# Designing a minibinder against a DUF3077 protein

How do you hold on to a helical surface where greasy side chains sit right beside charged ones? A binder has to cover the hydrophobic patches without stranding the charges that need water or a partner. That is the problem posed by our target, a DUF3077 domain-containing protein from Gammaproteobacteria. All structures here are models, and every effect on binding is an estimate that no experiment has checked.

Here is the target: MALFAVQGDVPFEQAFSELSVMLGCIRHLTTEAEMENDRQAGSAARILSGLAKALIDDMELGLRKALVSHK

Here is the starting binder, 91 residues long: DLFDILKILLSKVSKNIGNPKAIGIINAPVLLIKIIKKIYREKEKEKGEEIKEEYVEELEEIFGEAGEDDLIEEALDAIDEFIEEVDELEN

Predicted structure:
């Protein structure tokens, strides 16, 4: 997703919303993995957690760049 | 910082997949992102502080249920730092 190439005010809100959705999916998948012994759900939750960490890294970089550019 | 706390929490979620006693760990980063998003939308320091105060009890409860009582103070400090950073972007 190229949304983080422009890490200004608007892309941050969209990035936070996407991270929120991603975490909700992880919650659903971890629940399935834990309550139903669903090994595929567990594997999907681990993959998605890695993607969420990558998104967080992009958001951190974008905020840092925005703060540096602010003056 | 806030993003480091989110990554710590996600690491614990990932390490505990399949552990029934850890089912509530995911609720901590879910709540934290909800709070952060609201703070970012308001931009202003005073409004960000009001939002933080609205969620202090829920943060303590959710982090306690996640077994992260020792992170709650760090999470609150990170929220304060984020409020300041967002306020700085306003100027």
């Amino acid at each position: 997703m190229a949304l983080f190439a422009v890490q200004g005010d608007v892309p941050f809100e969209q990035a936070f919303s996407e991270l929120s959705v991603m975490l909700g999916c992880i919650r659903h998948l971890t629940t399935e993995a834990e309550m139903e012994n669903d090994r595929q759900a567990g594997s999907a939750a681990r993959i998605l957690s890695g993607l969420a960490k990558a998104l967080i890294d992009d958001m951190e970089l974008g905020l840092r760049k925005a703060l540096v550019s602010h003056k | 910082d806030l993003f480091d706390i989110l990554k710590i929490l996600l690491s614990k979620v990932s390490k505990n997949i399949g552990n029934p006693k850890a089912i509530g760990i995911i609720n901590a980063p879910v709540l934290l992102i909800k709070i952060i998003k609201k703070i970012y939308r308001e931009k202003e320091k005073e409004k960000g502080e009001e939002i933080k105060e609205e969620y202090v009890e829920e943060l303590e409860e959710i982090f306690g249920e996640a077994g992260e009582d020792d992170l709650i103070e760090e999470a609150l400090d990170a929220i304060d730092e984020f409020i300041e950073e967002v306020d700085e972007l306003e100027n």

The binder meets the target with helices 1, 2 and 4 and nearby loops. Each trial introduces binder mutations into the best design so far, the parent sequence, and is judged against it.

## Trial 1: N27L, P29V, V30I, K37R

These mutations, all in helix 2, improve predicted binding. L27 trades a hydrogen bond with target R27 for nonpolar contact, V29 settles against target L23, which proline only grazed, and I30 reaches both. R37 stays against target F16, gives up lysine's contact with target S17 and forms a salt bridge to target E13. Fuller hydrophobic coverage and the new charge pair plausibly help, though we cannot divide the credit. This variant becomes the parent sequence.

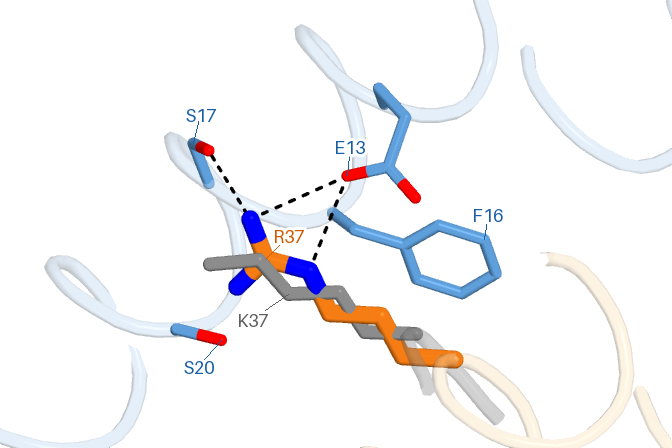
K37R near target E13, F16, S17 and S20, with the old side chain gray, the new one orange and the target's residues blue. These views use one predicted model apiece and draw its polar contacts as dashes; only those that persist from model to model count as bonds in the text.

## Trial 2: F3Y, I36K, E90Q

Predicted binding is greatly reduced, and the model finds no reliable placement. In the parent sequence, binder F3 lies against target I56, M59, E60 and L63, and binder I36 against target F16. A hydroxyl or a charge could be costly to bury there. Binder E90 had no stable contact to lose. We keep the parent sequence.

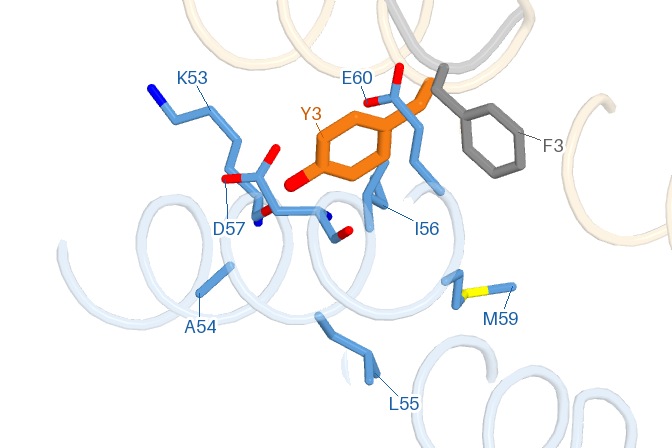
F3Y overlaid on the earlier pose, near target I56, M59 and E60.

## Trial 3: K7R, S11D, E90N

This variant ranks higher. In helix 1, R7 retains the salt bridges to target D57 and E60, although it loses lysine's contact with target K53 and I56. Binder L6 now touches target I56. D11 turns a hydrogen bond with target K53 into a salt bridge, while N90 only brushes target H70. Better charge matching is a reasonable explanation. All three mutations enter the parent sequence.

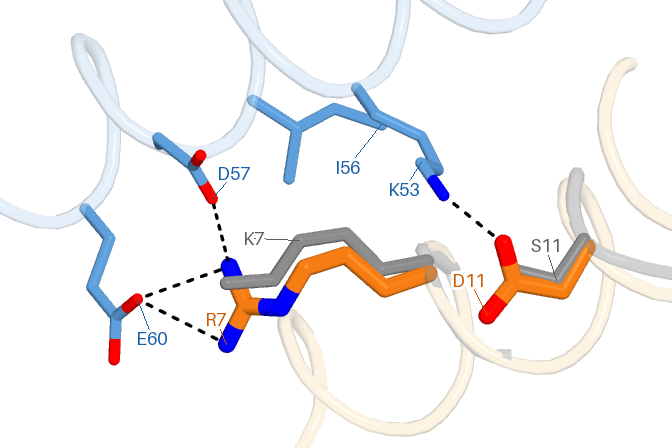
K7R and S11D with target K53, I56, D57 and E60.

## Trial 4: I23L, I25K, K43D

Here predicted binding falls sharply. Binder I23 rests on target T30 and T31, but leucine, branching farther from the backbone, only skims them. D43 loses lysine's salt bridge to target D9, as you would expect of an acid. Binder position 25 has no lasting contact either way. The parent sequence stands.

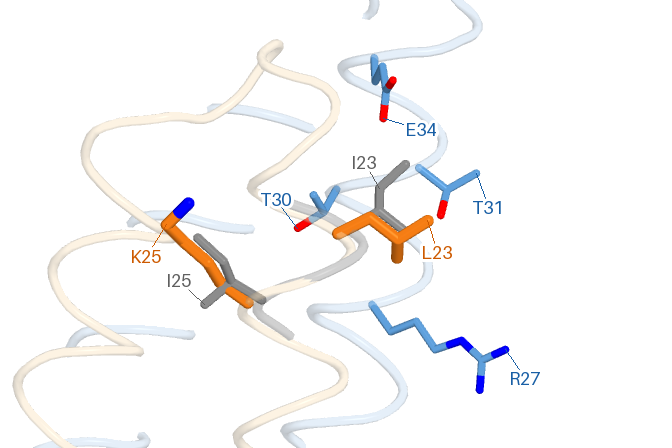
I23L and I25K, shown with target R27, T30, T31 and E34.

## Trial 5: L10E, I36D, F82K, L89I

The design ranks far lower, with no trustworthy complex. Three hydrophobic binder residues become charged: L10 at target A52 and K53, I36 at target F16, and F82 at target L63. Stripping water from those charges is probably expensive. L89I also reshapes the side chain that met target A66 and L67. None is kept.

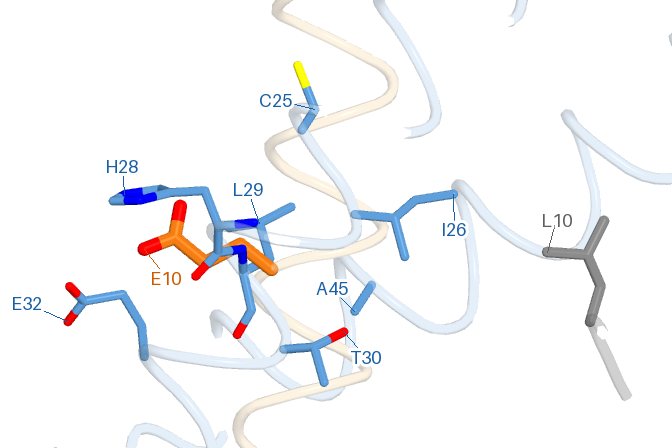
L10E overlaid on the earlier pose, with target I26, L29, T30 and A45.

## Trial 6: L27R, V29L, R41K, E85L

Predicted binding is reduced. The binder's new R27 faces the target's R27, positive against positive, and K41 loses the salt bridge to target E13. L85 adds contact with target L63 but sacrifices a salt bridge to target R64, while L29 still meets target L23. Binder D11 also loses target K53. Poorer electrostatics seem to outweigh the added packing, and the parent sequence stays.

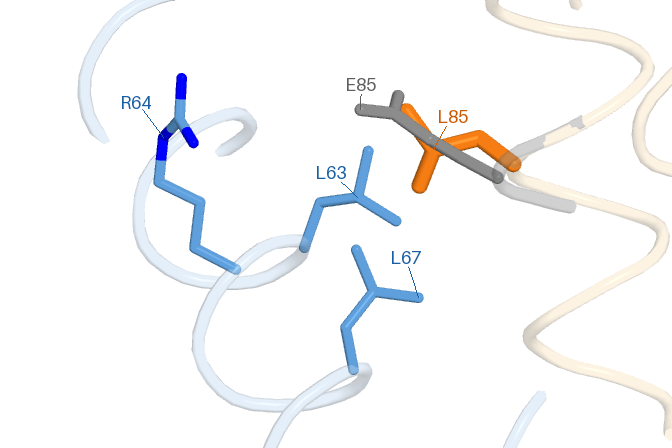
E85L beside target L63, R64 and L67.

## Trial 7: I17F, L27M, I33K, Y40V

The result is a large drop in predicted binding. F17 trades target G42 for T30 and A45, and M27 slips back from target R27. K33 hydrogen-bonds to target S20 but brings a charge among target F16, L19 and L23. V40 keeps only target F12, losing tyrosine's hold on D9 and F16. The charge and the missing ring are likely suspects, and we discard the set.

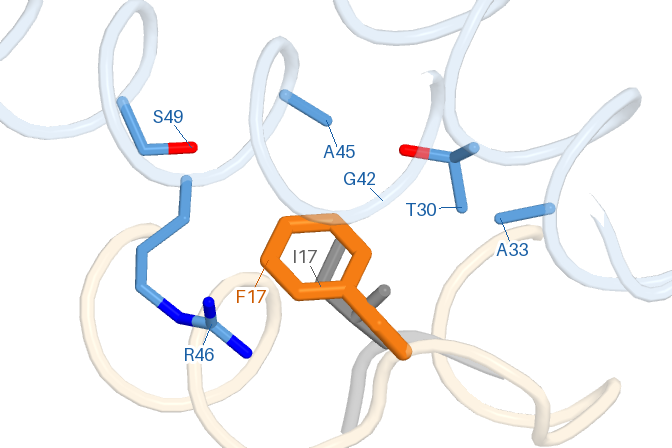
I17F with target T30, G42, A45 and R46.

## Trial 8: L6E, R7I, Y40Q, L89V

This combination ranks much lower, and its placement is uncertain. Binder E6 puts an acid where leucine touched target I56, and I7 cannot pair with target D57 or E60. Q40 lacks the ring that met target F12 and F16, and V89 offers less reach toward target A66 and L67. Any could matter; none is carried forward.

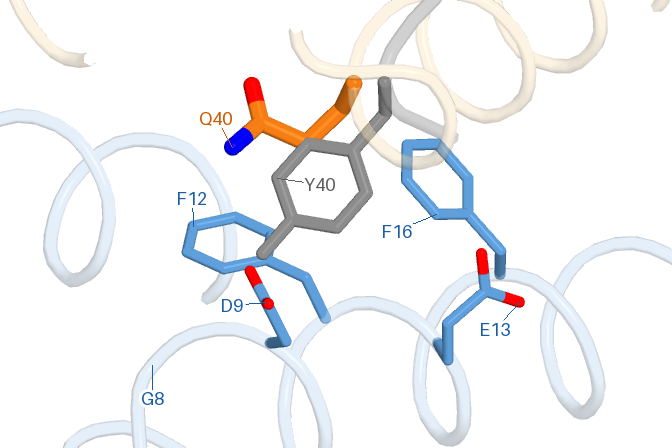
Y40Q overlaid on the earlier pose, near target D9, F12 and F16.

## Trial 9: F3W, R7H, R37I, R41Y

Predicted binding drops steeply, without a dependable binding mode. The three binder arginines supplied salt bridges to target D57, E60 and E13, which largely neutral replacements are unlikely to match. W3 may also be too bulky beside target I56 and L63. We stay with the parent sequence.

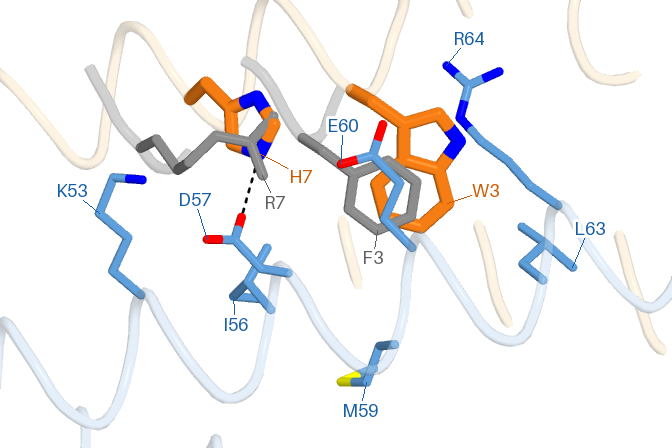
F3W and R7H with target I56, D57, M59, E60 and L63.

## Trial 10: D1N, F3L, I36L, R37S

The variant ranks far lower and cannot be placed convincingly. Binder N1 removes a like charge near target E60, but also the charge that paired with target R64. S37 cannot form a salt bridge with target E13. L3 and L36 remain hydrophobic, yet may fit less well against target I56 and F16. The set is dropped.

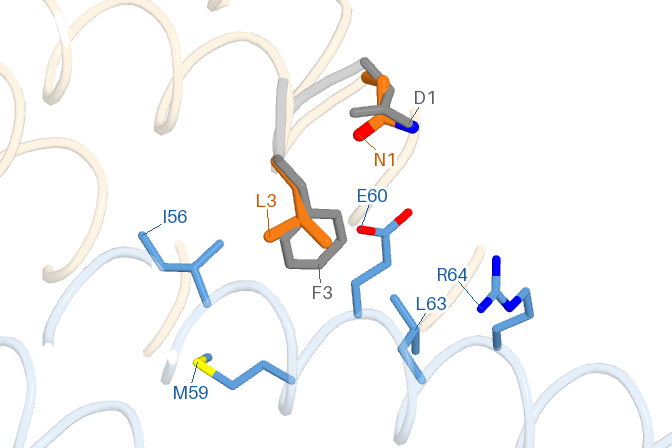
F3L and D1N near target I56, E60, L63 and R64.

## Trial 11: D1E, Y40I, K43N, E88N

These mutations reduce predicted binding. Binder E1 stays near the like charge of target E60 and loses target R64. I40 touches only target F16, so, together with N43, it leaves target D9 without its binder partners. N88 gives up target L67 and K71 and hardly reaches H70. Those lost polar links probably contribute, and the parent sequence is retained.

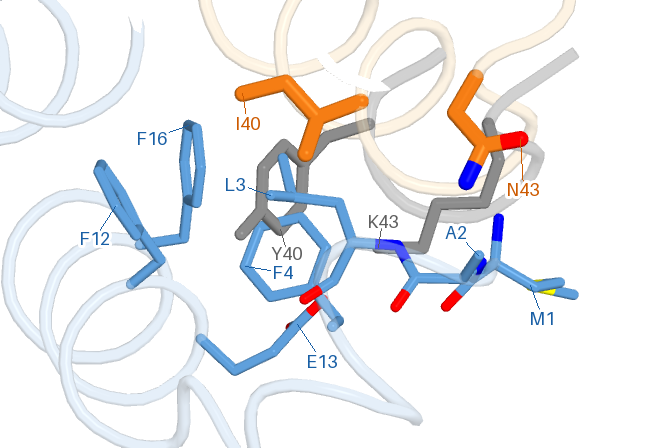
Y40I and K43N, shown with target F12, E13 and F16.

## Trial 12: L6Y, R37V, Y40Q, F82L

Predicted binding is much reduced, with no credible arrangement of the two chains. Binder V37 and Q40 remove the charge facing target E13 and the ring covering target F12 and F16. Y6 adds bulk where leucine met target I56, and L82 takes it away near target L63. We cannot single out a cause, and keep none.

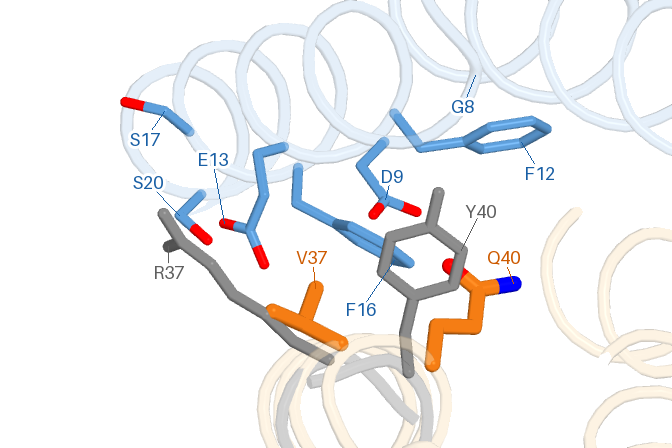
Y40Q and R37V overlaid on the earlier pose, near target D9, F12, E13 and F16.

## Trial 13: I17P, I23A, I30V, R41D

This design ranks lower. Three binder side chains shrink: P17 loses target R46, A23 scarcely reaches target T30 and T31, and V30 loses target R27. D41 turns attraction to target E13 into repulsion. New contacts from binder A22 and I26 apparently do not compensate, so the parent sequence remains.

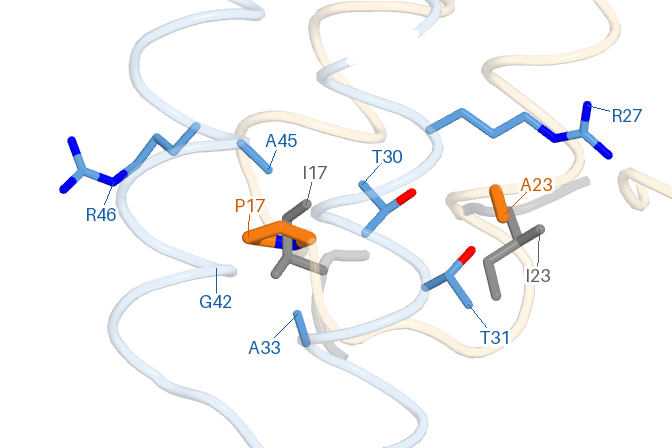
I17P and I23A with target T30, T31, G42 and R46.

## Trial 14: L10I, I30V, I33P, Y40R

We see a steep fall in predicted binding and no reliable complex. Proline may disrupt binder helix 2 just where I33 met target L19 and L23. R40 brings charge toward the target's F12 and F16, while I10 and V30 alter side chains that touched target A52 and L23, respectively. Nothing is carried forward.

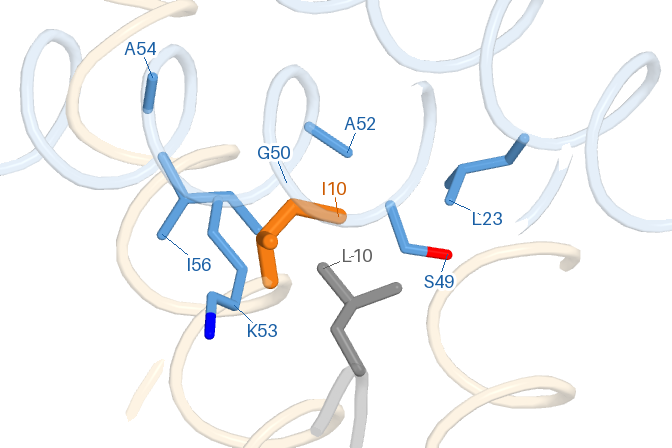
L10I overlaid on the earlier pose, near target L23, A52 and K53.

## Trial 15: Y40T, L89Y, N91E

The variant ranks far lower. Binder T40 retains target F12 but loses D9 and F16. Y89 shifts toward target V68 and K71, leaving A66 and a backbone hydrogen bond with H70, and E91 finds no steady partner. Binder I17, I23 and I30 lose contacts too, suggesting a wider disturbance. We keep the parent sequence.

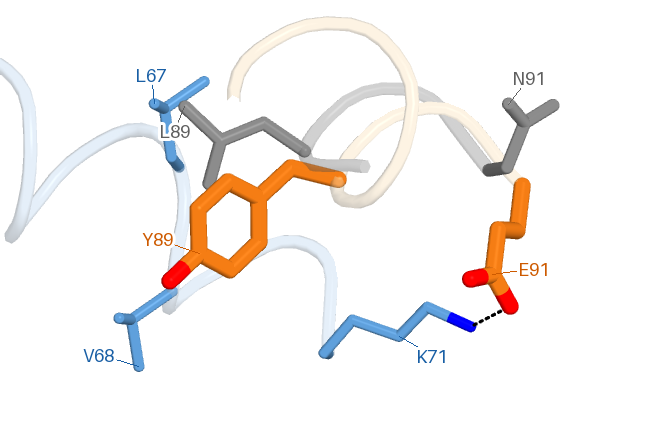
L89Y and N91E with target L67, V68 and K71, the old binder overlaid on the new pose.

## Trial 16: L10V, I33V, R41M

Predicted binding is reduced. Binder V10 exchanges target A52 for S49, while V33 keeps target L19 and L23 and adds F16. M41 leaves target E13, and binder R37 loses its salt bridge there as well. That unpaired acid may explain the decline, and the set is not kept.

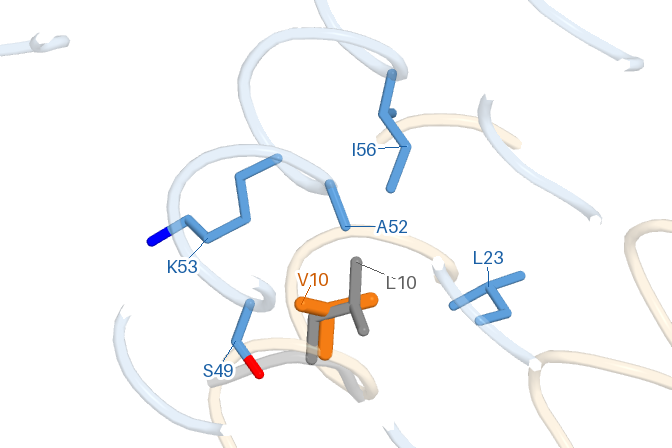
L10V among target L23, S49, A52, K53 and I56.

## Trial 17: I36Y, R37V, Y40L, R41H

This variant ranks much lower, and its position on the target is unresolved. It removes both binder arginines facing target E13 and the hydroxyl available to target D9. Y36 may also crowd target F16. The parent sequence is unchanged.

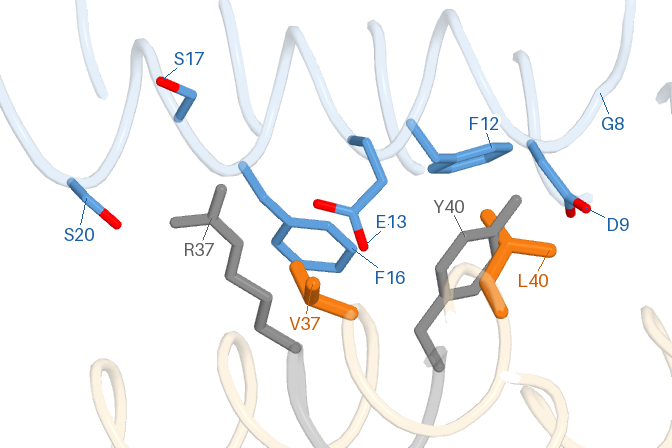
R37V and Y40L overlaid on the earlier pose, near target D9, F12, E13 and F16.

## What this target asks of a binder

The best design comes from trial 3 and carries N27L, P29V, V30I, K37R, K7R, S11D and E90N. Its predicted binding is greatly improved over the start, with a confidently modeled interface.

Here is its sequence: DLFDILRILLDKVSKNIGNPKAIGIILAVILLIKIIRKIYREKEKEKGEEIKEEYVEELEEIFGEAGEDDLIEEALDAIDEFIEEVDELNN

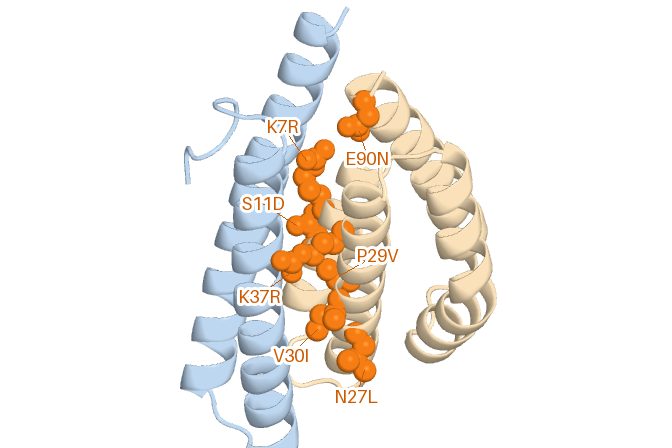
The final complex, with the target pale blue, the binder pale orange and side chains that differ from the start as orange spheres.

Because mutations came in groups, preferences at individual positions remain inferences. The predictions favor a hydrophobic binder face, with I23 on target T30 and T31, L27, V29 and I30 around target L23 and R27, and I33 and I36 along target L23, L19 and F16. Binder F3, L6, L10, F82 and L89 extend that coverage from target A52 to L67. Binder Y40 offers both a ring for target F12 and F16 and a hydrogen bond to D9; every variant replacing it ranks lower.

Around that face, the predictions favor complementary charges: binder R7 for target D57 and E60, R37 and R41 for target E13, and K43 for target D9. Binder acids D11, E85 and E88 answer target K53, R64 and K71, respectively. The models argue against putting charges into hydrophobic patches, shrinking well-seated side chains, placing proline in the middle of helix 2, and trading a salt bridge for a neutral or like-charged residue.